Designing a minibinder against a Bacteroides coprosuis lipoprotein

The surface this binder covers is made mostly of strands and the loops between them, with aliphatic and aromatic side chains lying among many charged ones. It belongs to a putative lipoprotein from Bacteroides coprosuis, and the sequence shown may be one domain of that protein.

Target sequence: MKKLKHKALLMLFMIIGSIAISSCDDNDGYYLFDNLTSGSWEVDLGENDGPDALISIFNFYGDGLGIEYVETFDGLPIRENRFRWRLSNDYYANYLELRYMDVSRNEYFDELSLSGDIMRAVFYFDRYGFDNKVDGISVKMQHVFY

Starting binder, 76 residues: SISDGAKARLGRVLNFLLPFPETPGGLAARRELIRRIREAESAEEIVDAAEDVSEAYEDVGEPDPLFERIVRRYRR

Folding the sequences together gives this model.
Amino acid sequence: MKKLKHKALLMLFMIIGSIAISSCDDNDGYYLFDNLTSGSWEVDLGENDGPDALISIFNFYGDGLGIEYVETFDGLPIRENRFRWRLSNDYYANYLELRYMDVSRNEYFDELSLSGDIMRAVFYFDRYGFDNKVDGISVKMQHVFY
Amino acid sequence: SISDGAKARLGRVLNFLLPFPETPGGLAARRELIRRIREAESAEEIVDAAEDVSEAYEDVGEPDPLFERIVRRYRR
């Protein structure tokens, strides 16, 4: 059932969420999925990388498809990268796997953590890096367009 | 100095624009590029890495036409 029929259950849910305000552990796969599929996510919004920096914006769709738009800071489109994605369903392991359609590349966002409108992760360029935890890059994605 | 996010954004684009076959040489080339992206202190070092890898590893084929356009953006 999508709608709650009982106000007491809804109030308990809100109380539990409020009590966990100081916790950094509200990043289970259900919460992450709902947030990832809402709006768009811009990599490292607010970093002062100069006017010619590339901008990368990810759209994740609920059917497991997605698209990344790469643009210059001043809005010149460079490339669109279509992918399939999978969010881990392990309650304590939160990673995102992207399998690109137009290039033979898999990419990984490991150790996903959402706080407010910022998704933090350790990015790996390929499966070797992800499996061995080498050459990871700490990244932030800003929730944009909702 | 270059932020980690900018490394990811620029490095991923260059990684997509170079044809890395799944041969030992192609995988080695991609591994070397990724290592240099992570260690880079500037966008110029990242484009240098991509050009060096493209030239040094025979297994890396002809880059996507956009490769030169992106590289030039960070050489000026």
């Amino acid at each position: 059932m999508k709608k709650l029929k009982h106000k007491a259950l809804l109030m308990l849910f809100m109380i539990i969420g409020s009590i966990a305000i100081s916790s950094c552990d509200d990043n289970d796969g259900y919460y992450l999925f709902d947030n990832l599929t809402s709006g768009s996510w811009e990599v490292d919004l607010g970093e002062n990388d100069g006017p010619d920096a590339l901008i990368s914006i990810f759209n994740f769709y609920g059917d497991g498809l997605g698209i990344e738009y790469v643009e210059t800071f001043d809005g010149l489109p460079i490339r669109e990268n279509r992918f399939r994605w999978r969010l881990s369903n392990d309650y304590y392991a939160n990673y995102l796997e992207l399998r690109y359609m137009d290039v033979s590349r898999n990419e990984y966002f490991d150790e996903l953590s959402l706080s407010g409108d910022i998704m933090r992760a350790v990015f790996y360029f390929d499966r070797y890096g992800f499996d061995n935890k080498v050459d990871g890059i700490s990244v932030k994605m800003q929730h944009v367009f909702y | 100095s270059i932020s980690d996010g900018a490394k990811a954004r620029l490095g991923r684009v260059l990684n997509f624009l170079l044809p890395f076959p799944e041969t030992p040489g192609g995988l080695a080339a991609r591994r070397e590029l990724i290592r240099r992206i992570r260690e880079a202190e500037s966008a110029e070092e990242i484009v240098d890495a991509a050009e060096d890898v493209s030239e040094a590893y025979e297994d890396v084929g002809e880059p996507d036409p956009l490769f030169e356009r992106i590289v030039r953006r960070y050489r000026r």

All structures and binding effects here are computed estimates that only experiments could confirm. Every mutation is in the binder, and each trial is compared with the working design, the best version found up to that point.

Trial 1 changes L to A at position 10 and R to L at position 38. L10, in helix 1, grazes target L54, while R38, in helix 2, rests against target D135. Applied to this binder, the pair is predicted to be highly detrimental to binding. A10 has no steady contact, and although L38 adds target I137, neighboring binder residues lose packing. The smaller alanine may support helix 1 less well.

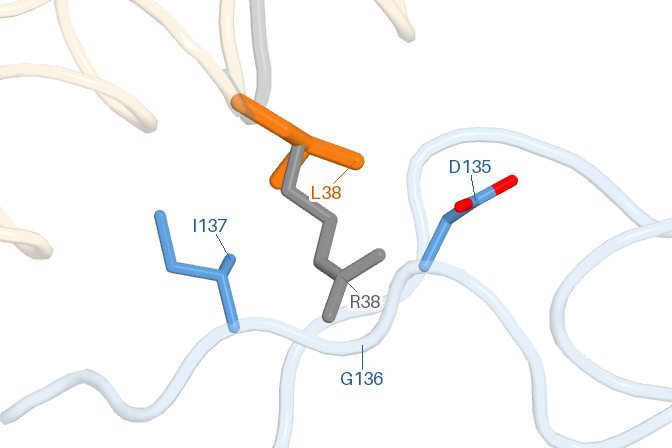
R to L at position 38 beside target D135, G136 and I137, with the old side chain gray, the new one orange and target residues blue. These views use one predicted model apiece and draw its polar contacts as dashes; the text counts only contacts that most of the models share.

Trial 2 changes L to D at position 17 and R to F at position 31. L17, in helix 1, brushes target R79; R31, in helix 2, forms salt bridges with target D126 and D135 and lies against Y128. All told, the variant is predicted to bind much more weakly. It finds no reliable placement on the target, so lost salt bridges and a poorly accommodated aspartate are only possible causes.

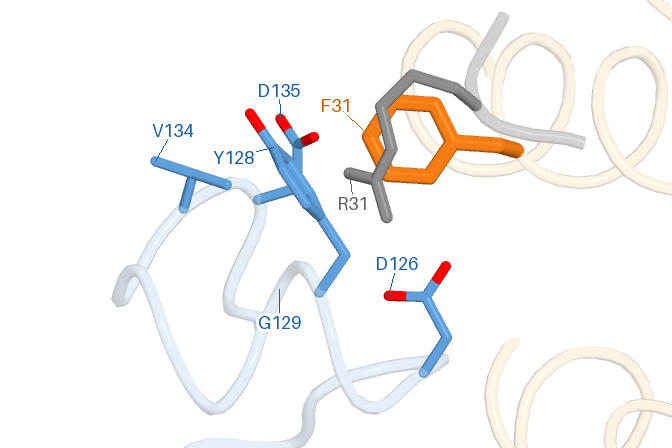
R to F at position 31, overlaid on the earlier pose near target D126, Y128 and D135.

Trial 3 changes A to F at position 6 and F to E at position 16, both in helix 1. A6 touches target D49, and F16 nestles among target N81, Y100, V103, R105 and E107. The result is likely a far poorer binder than the working design. F6 still touches D49, while E16 pairs with target R79 and hydrogen bonds to N81. These polar links probably cannot repay the loss of the ring's broad packing.

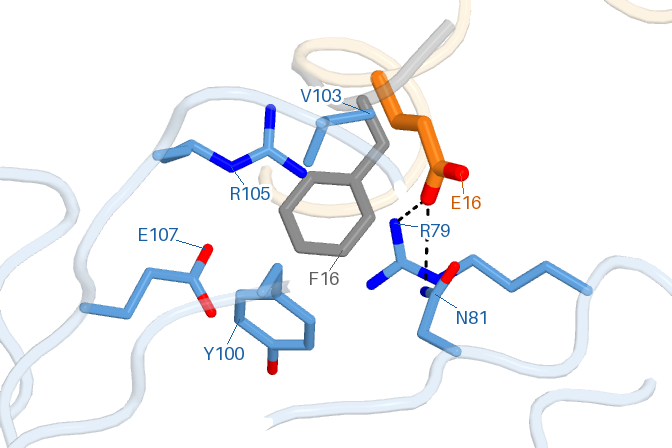
F to E at position 16 among target R79, N81, Y100, V103, R105 and E107.

Trial 4 changes L to I at position 10, which skims target L54, and Y to F at position 74, in helix 4, which hydrogen bonds to the backbone of target D52. The variant is dropped, with weaker predicted binding. I10 remains peripheral, F74 trades the hydrogen bond for packing on D52 and L54, and binder R9 loses a bond to the target V43 backbone. Either mutation could be responsible.

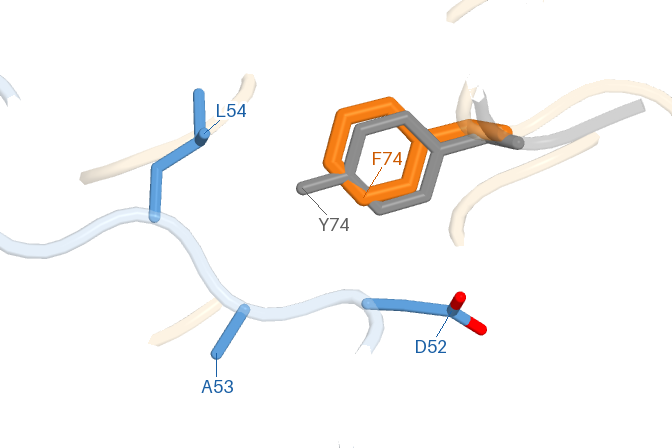
Y to F at position 74 beside target D52, A53 and L54.

Trial 5 changes R to L at position 12 and R to Q at position 38, next to target D135. R12, in helix 1, forms salt bridges with target E68 and E107, hydrogen bonds to Y100 and lies against F123 and F125. Predicted binding after these mutations is sharply reduced. L12 retains only packing on E107 and F123, and Q38 stays by D135. Leucine offers the acidic E107 no polar partner, which may contribute.

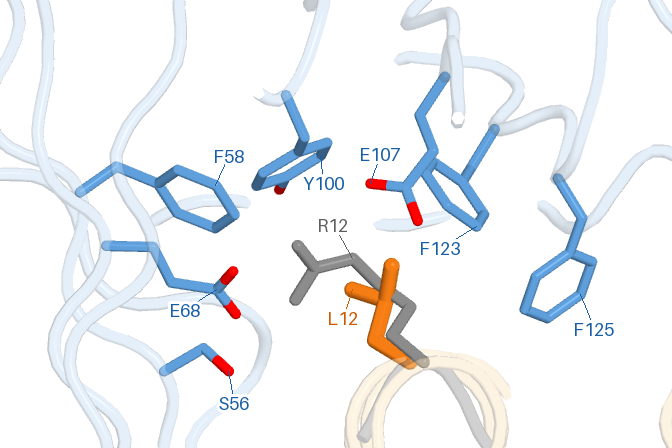
R to L at position 12 near target E68, Y100, E107, F123 and F125.

Trial 6 changes A to Q at position 8, in helix 1, and F to M at position 20, in the following loop. A8 just reaches target F123 and V139, and F20 just reaches target R105. Together the mutations are predicted to be about neutral for binding. Both new side chains sit more firmly against those same partners, but binder R12 loses F123, perhaps offsetting the gain. The working design stays.

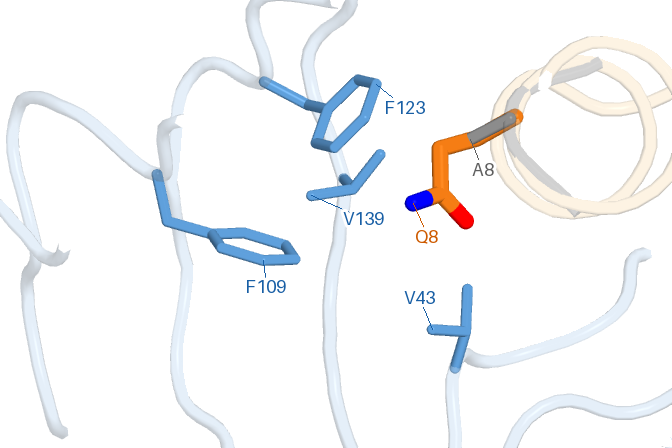
A to Q at position 8 near target F109, F123 and V139.

Trial 7 changes F to Q at position 16, in the pocket around target Y100, and L to D at position 17, at the edge of target R79. Overall, this variant is expected to bind far more weakly. No dependable pose emerges. Replacing two adjacent hydrophobic residues with polar ones plausibly loosens this end of helix 1.

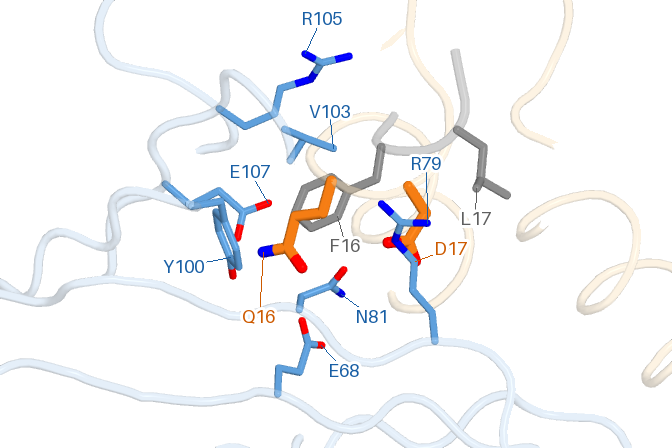
F to Q at position 16 and L to D at position 17, overlaid on the earlier pose near target R79, Y100 and R105.

Trial 8 changes L to K at position 10 and E to K at loop position 22. The old residues lightly touch target L54 and S104, respectively. This is likely a much poorer binder, and its position on the target is uncertain. Such faint contacts explain little, though a charge at position 10 might disturb the binder's own packing.

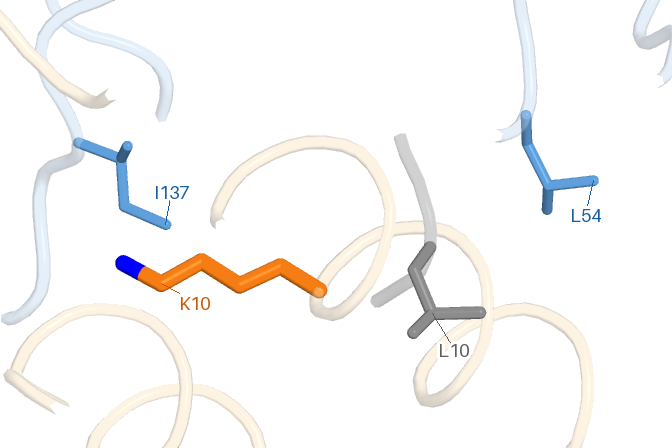
L to K at position 10, overlaid on the earlier pose near target L54 and I137.

Trial 9 changes I to V at position 37, where helix 2 meets target F125, and Y to R at position 74, which bonds to the target D52 backbone. The variant is set aside, as it is predicted to bind worse. V37 still meets F125, and R74 keeps the hydrogen bond while leaning on D52. The contacts offer no clear explanation.

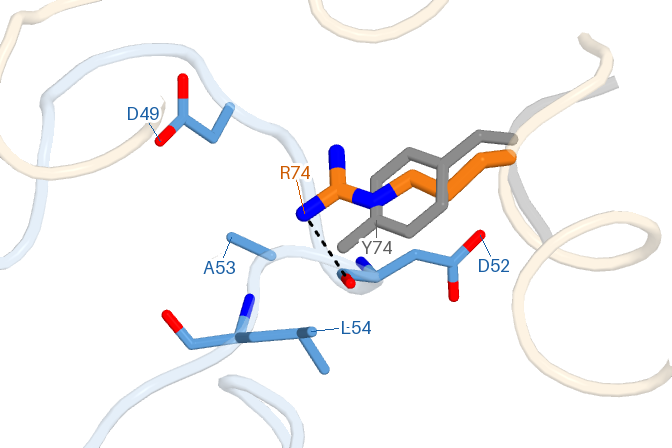
Y to R at position 74 near target D49, D52 and L54.

Trial 10 changes A to S at position 6, against target D49, and R to T at position 12, whose partners include target E68, Y100 and E107. Predicted binding after this pair is greatly improved, and the variant becomes the working design. S6 hydrogen bonds to D49, and T12 to E107. Binder R9 gives up D49 and its backbone bonds to target V43 and L54, and bonds to S56 instead. Short hydroxyl side chains may let helix 1 seat better while satisfying the target's acids, though neither mutation can be credited alone.

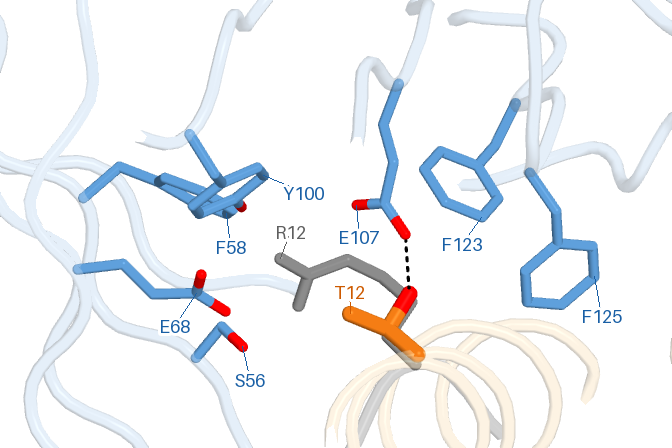
R to T at position 12 near target S56, E68, Y100 and E107.

Trial 11 changes K to F at position 7 and N to E at position 15, both in helix 1. K7 lies on target I137, and N15 hydrogen bonds to target R105 through both backbone and side chain. In this binder, the mutations are predicted to be very damaging. The model cannot place the variant with confidence, so the cause is unclear, but an acid near R105 is evidently no guarantee of improvement.

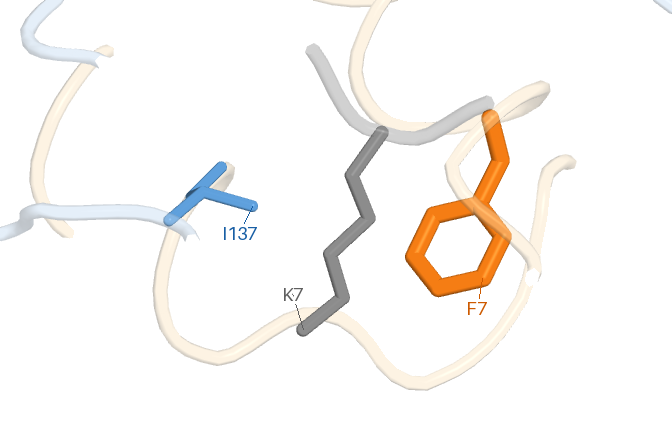
K to F at position 7, overlaid on the earlier pose beside target I137.

Trial 12 changes D to W at position 4, where helix 1 touches target I137, and F to Q at position 16, in the target Y100 pocket. Taken together, they give much weaker predicted binding. W4 keeps I137, but Q16 only touches V103 and hydrogen bonds to E107. Binder R31 recovers salt bridges to target D126 and D135, apparently too little to make up for the missing ring.

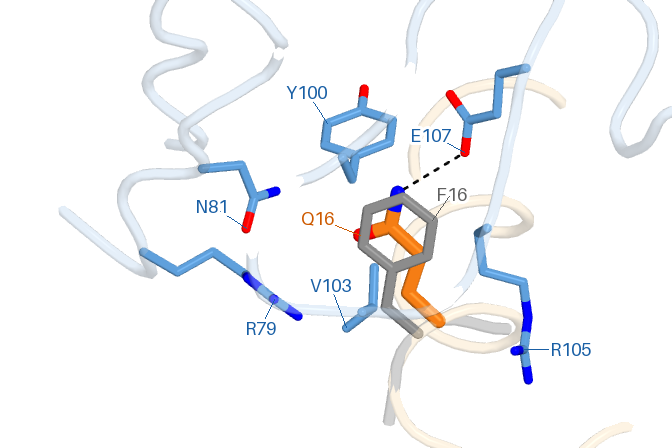
F to Q at position 16 among target N81, Y100, V103, R105 and E107.

Trial 13 changes L to K at position 10, on the fringe of target L54, and I to V at position 70, where helix 4 rests on target I78. The outcome is likely a far weaker binder than the working design. Again there is no trustworthy pose. Lysine at position 10 has now failed with two different partners, which casts suspicion on it.

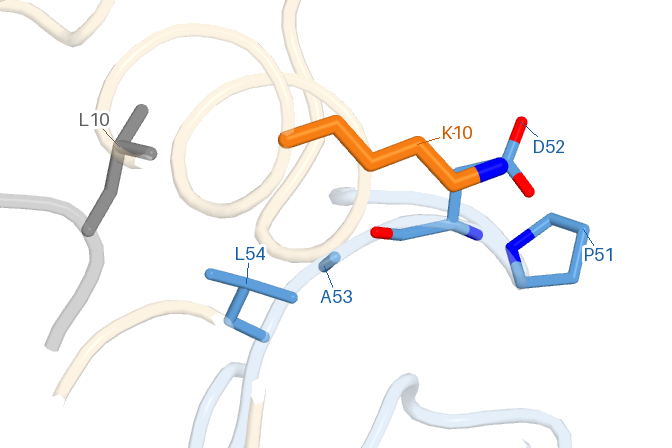
L to K at position 10, overlaid on the earlier pose near target D52, A53 and L54.

Trial 14 changes N to Q at position 15, which bonds to target R105, and R to K at position 38, which now touches target D135 and I137 and bonds to the G136 backbone. The variant is dropped, with a large predicted loss of binding. Q15 keeps only its backbone bond, K38 loses I137, and binder S6 no longer bonds to target D49. Side-chain length and shape seem to matter even when the chemistry is conserved.

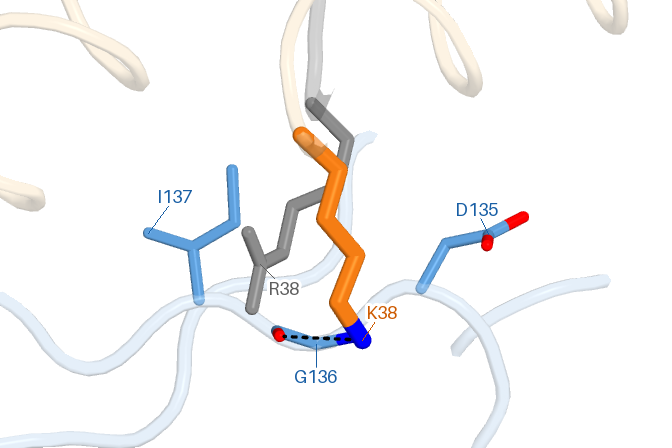
R to K at position 38 beside target D135, G136 and I137.

Trial 15 changes L to Y at position 10, near target L54, and R to Y at position 38, which spans target D135 to I137. Modelled binding after these mutations is strongly reduced. Y10 now presses on L54, but Y38 loses I137 and the G136 hydrogen bond, and binder N15 loses its side-chain bond to target R105. The bulky rings may shift the helices unfavorably.

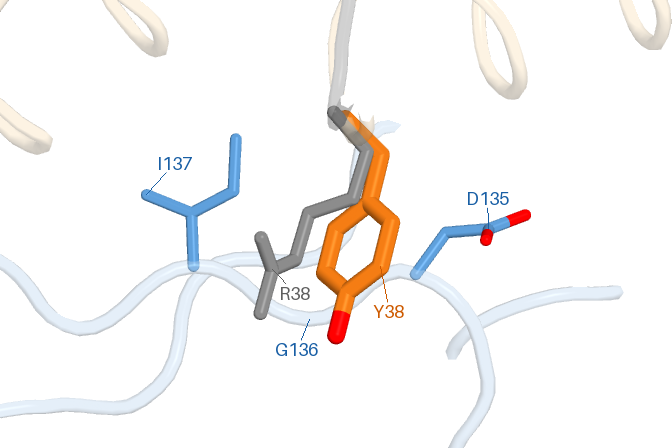
R to Y at position 38 beside target D135, G136 and I137.

Trial 16 changes S to Q at position 6, which hydrogen bonds to target D49, and Y to F at position 74, which bonds to the target D52 backbone. Applied to this binder, the pair is predicted to be beneficial, and both mutations are carried forward. Q6 touches D49 and A53 and reaches the backbone of target L54 with a hydrogen bond, while F74 covers D52, A53 and L54. The two probably enclose this stretch more fully. F74 also appeared in the weaker variant of trial 4, so its value may depend on context, or I10 may have caused that loss.

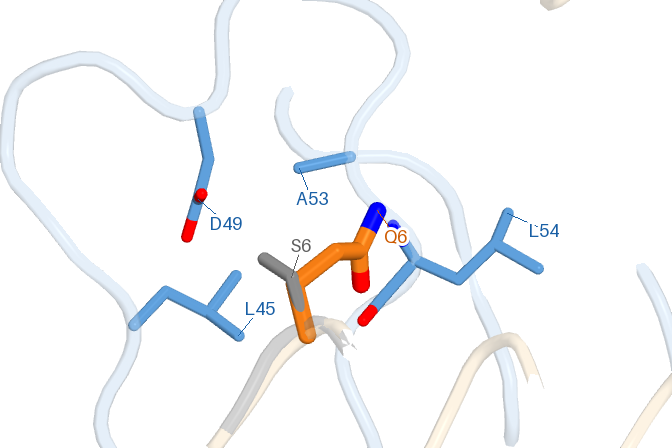
S to Q at position 6 near target L45, D49, A53 and L54.

Trial 17 changes A to L at position 8, against target F123, and R to A at position 38, along target D135 to I137. On balance, the variant is expected to bind more weakly. L8 adds target F109 and V139, but A38 retains only D135, and binder R9 leaves target S56, F58 and E68. These losses seem to outweigh the extra hydrophobic packing.

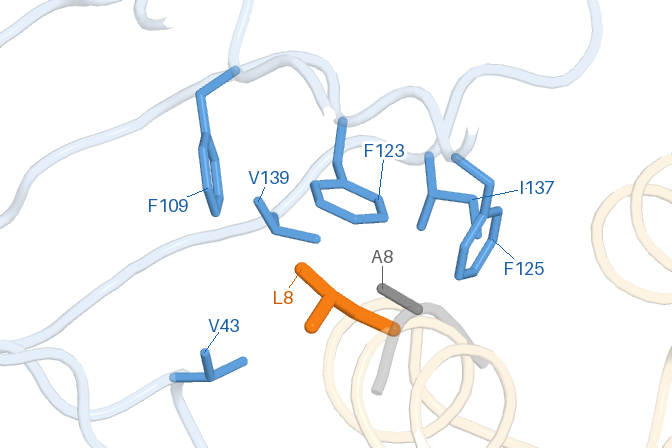
A to L at position 8 among target F109, F123 and V139.

Trial 18 changes P to G at loop position 19, which brushes target R105, and R to E at position 73, in helix 4, which forms a salt bridge with target D52 and touches T72. This is likely a poorer binder than the working design. G19 has no lasting contact and E73 hardly reaches D52, although binder R76 takes over the salt bridge. Repulsion between acids and a more flexible loop could both contribute.

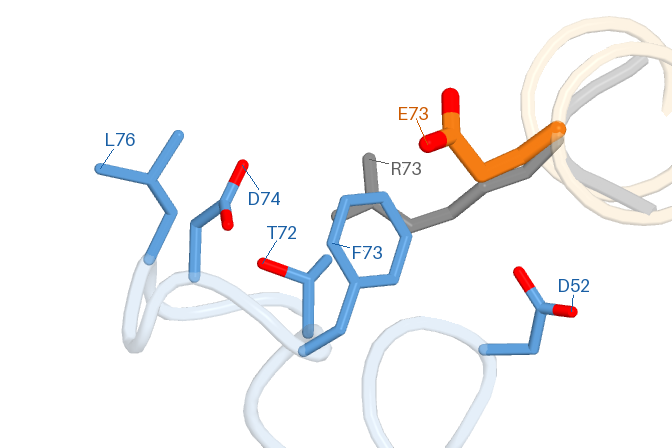
R to E at position 73 near target D52, T72 and D74.

Trial 19 changes R to Q at position 30, in helix 2 near the like-charged target R105, and R to K at position 73, paired with target D52. The prediction is essentially no gain and no loss, so the working design stays. Q30 removes the like charge but scarcely touches R105, and K73 keeps the salt bridge while losing T72. Either basic residue appears able to serve D52.

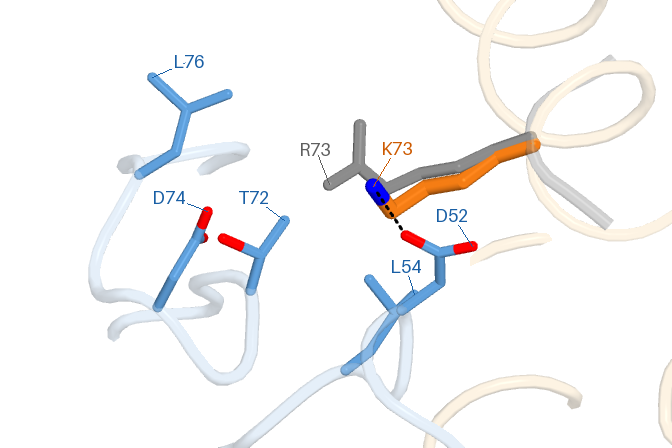
R to K at position 73 near target D52, T72 and D74.

The best design is that of trial 16, predicted to bind far better than the start, with a confidently modelled interface. Its net mutations are A to Q at position 6, R to T at position 12 and Y to F at position 74.

Final binder: SISDGQKARLGTVLNFLLPFPETPGGLAARRELIRRIREAESAEEIVDAAEDVSEAYEDVGEPDPLFERIVRRFRR

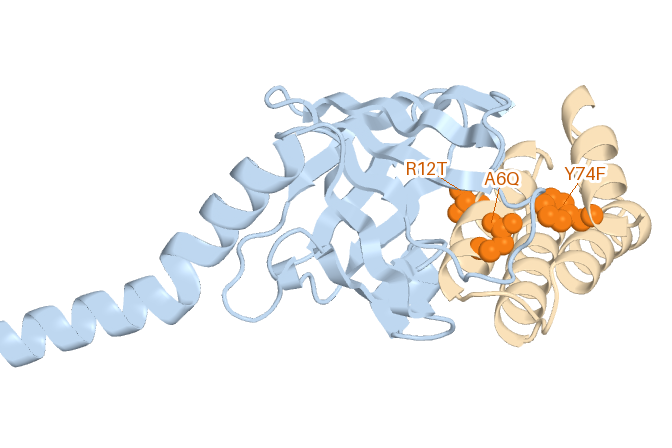
The whole final complex, with the target pale blue, the binder pale orange and side chains that differ from the start as orange spheres.

For this target, the predictions favor an interface built on helix 1, bearing in mind that every mutation was tested in a pair. Binder F16 supplies an aromatic ring for the pocket around target Y100, V103 and R105, and N15 hydrogen bonds to R105. Position 12 suits a short polar side chain facing target E107, with R9 reaching target S56, E68 and E107. Position 6 suits a neutral hydrogen-bonding residue, with Q6 and the hydrophobic F74 together covering target A53 and its neighbors. Helix 2 does best with R38 along target D135 to I137, and position 73 with a positive charge opposite target D52.

The predictions discourage polar replacements for F16, aspartate at position 17 and an acid at position 73. They also favor leaving L10 and R38 alone, since every variant that altered either fared worse, even though L10 hardly touches the target.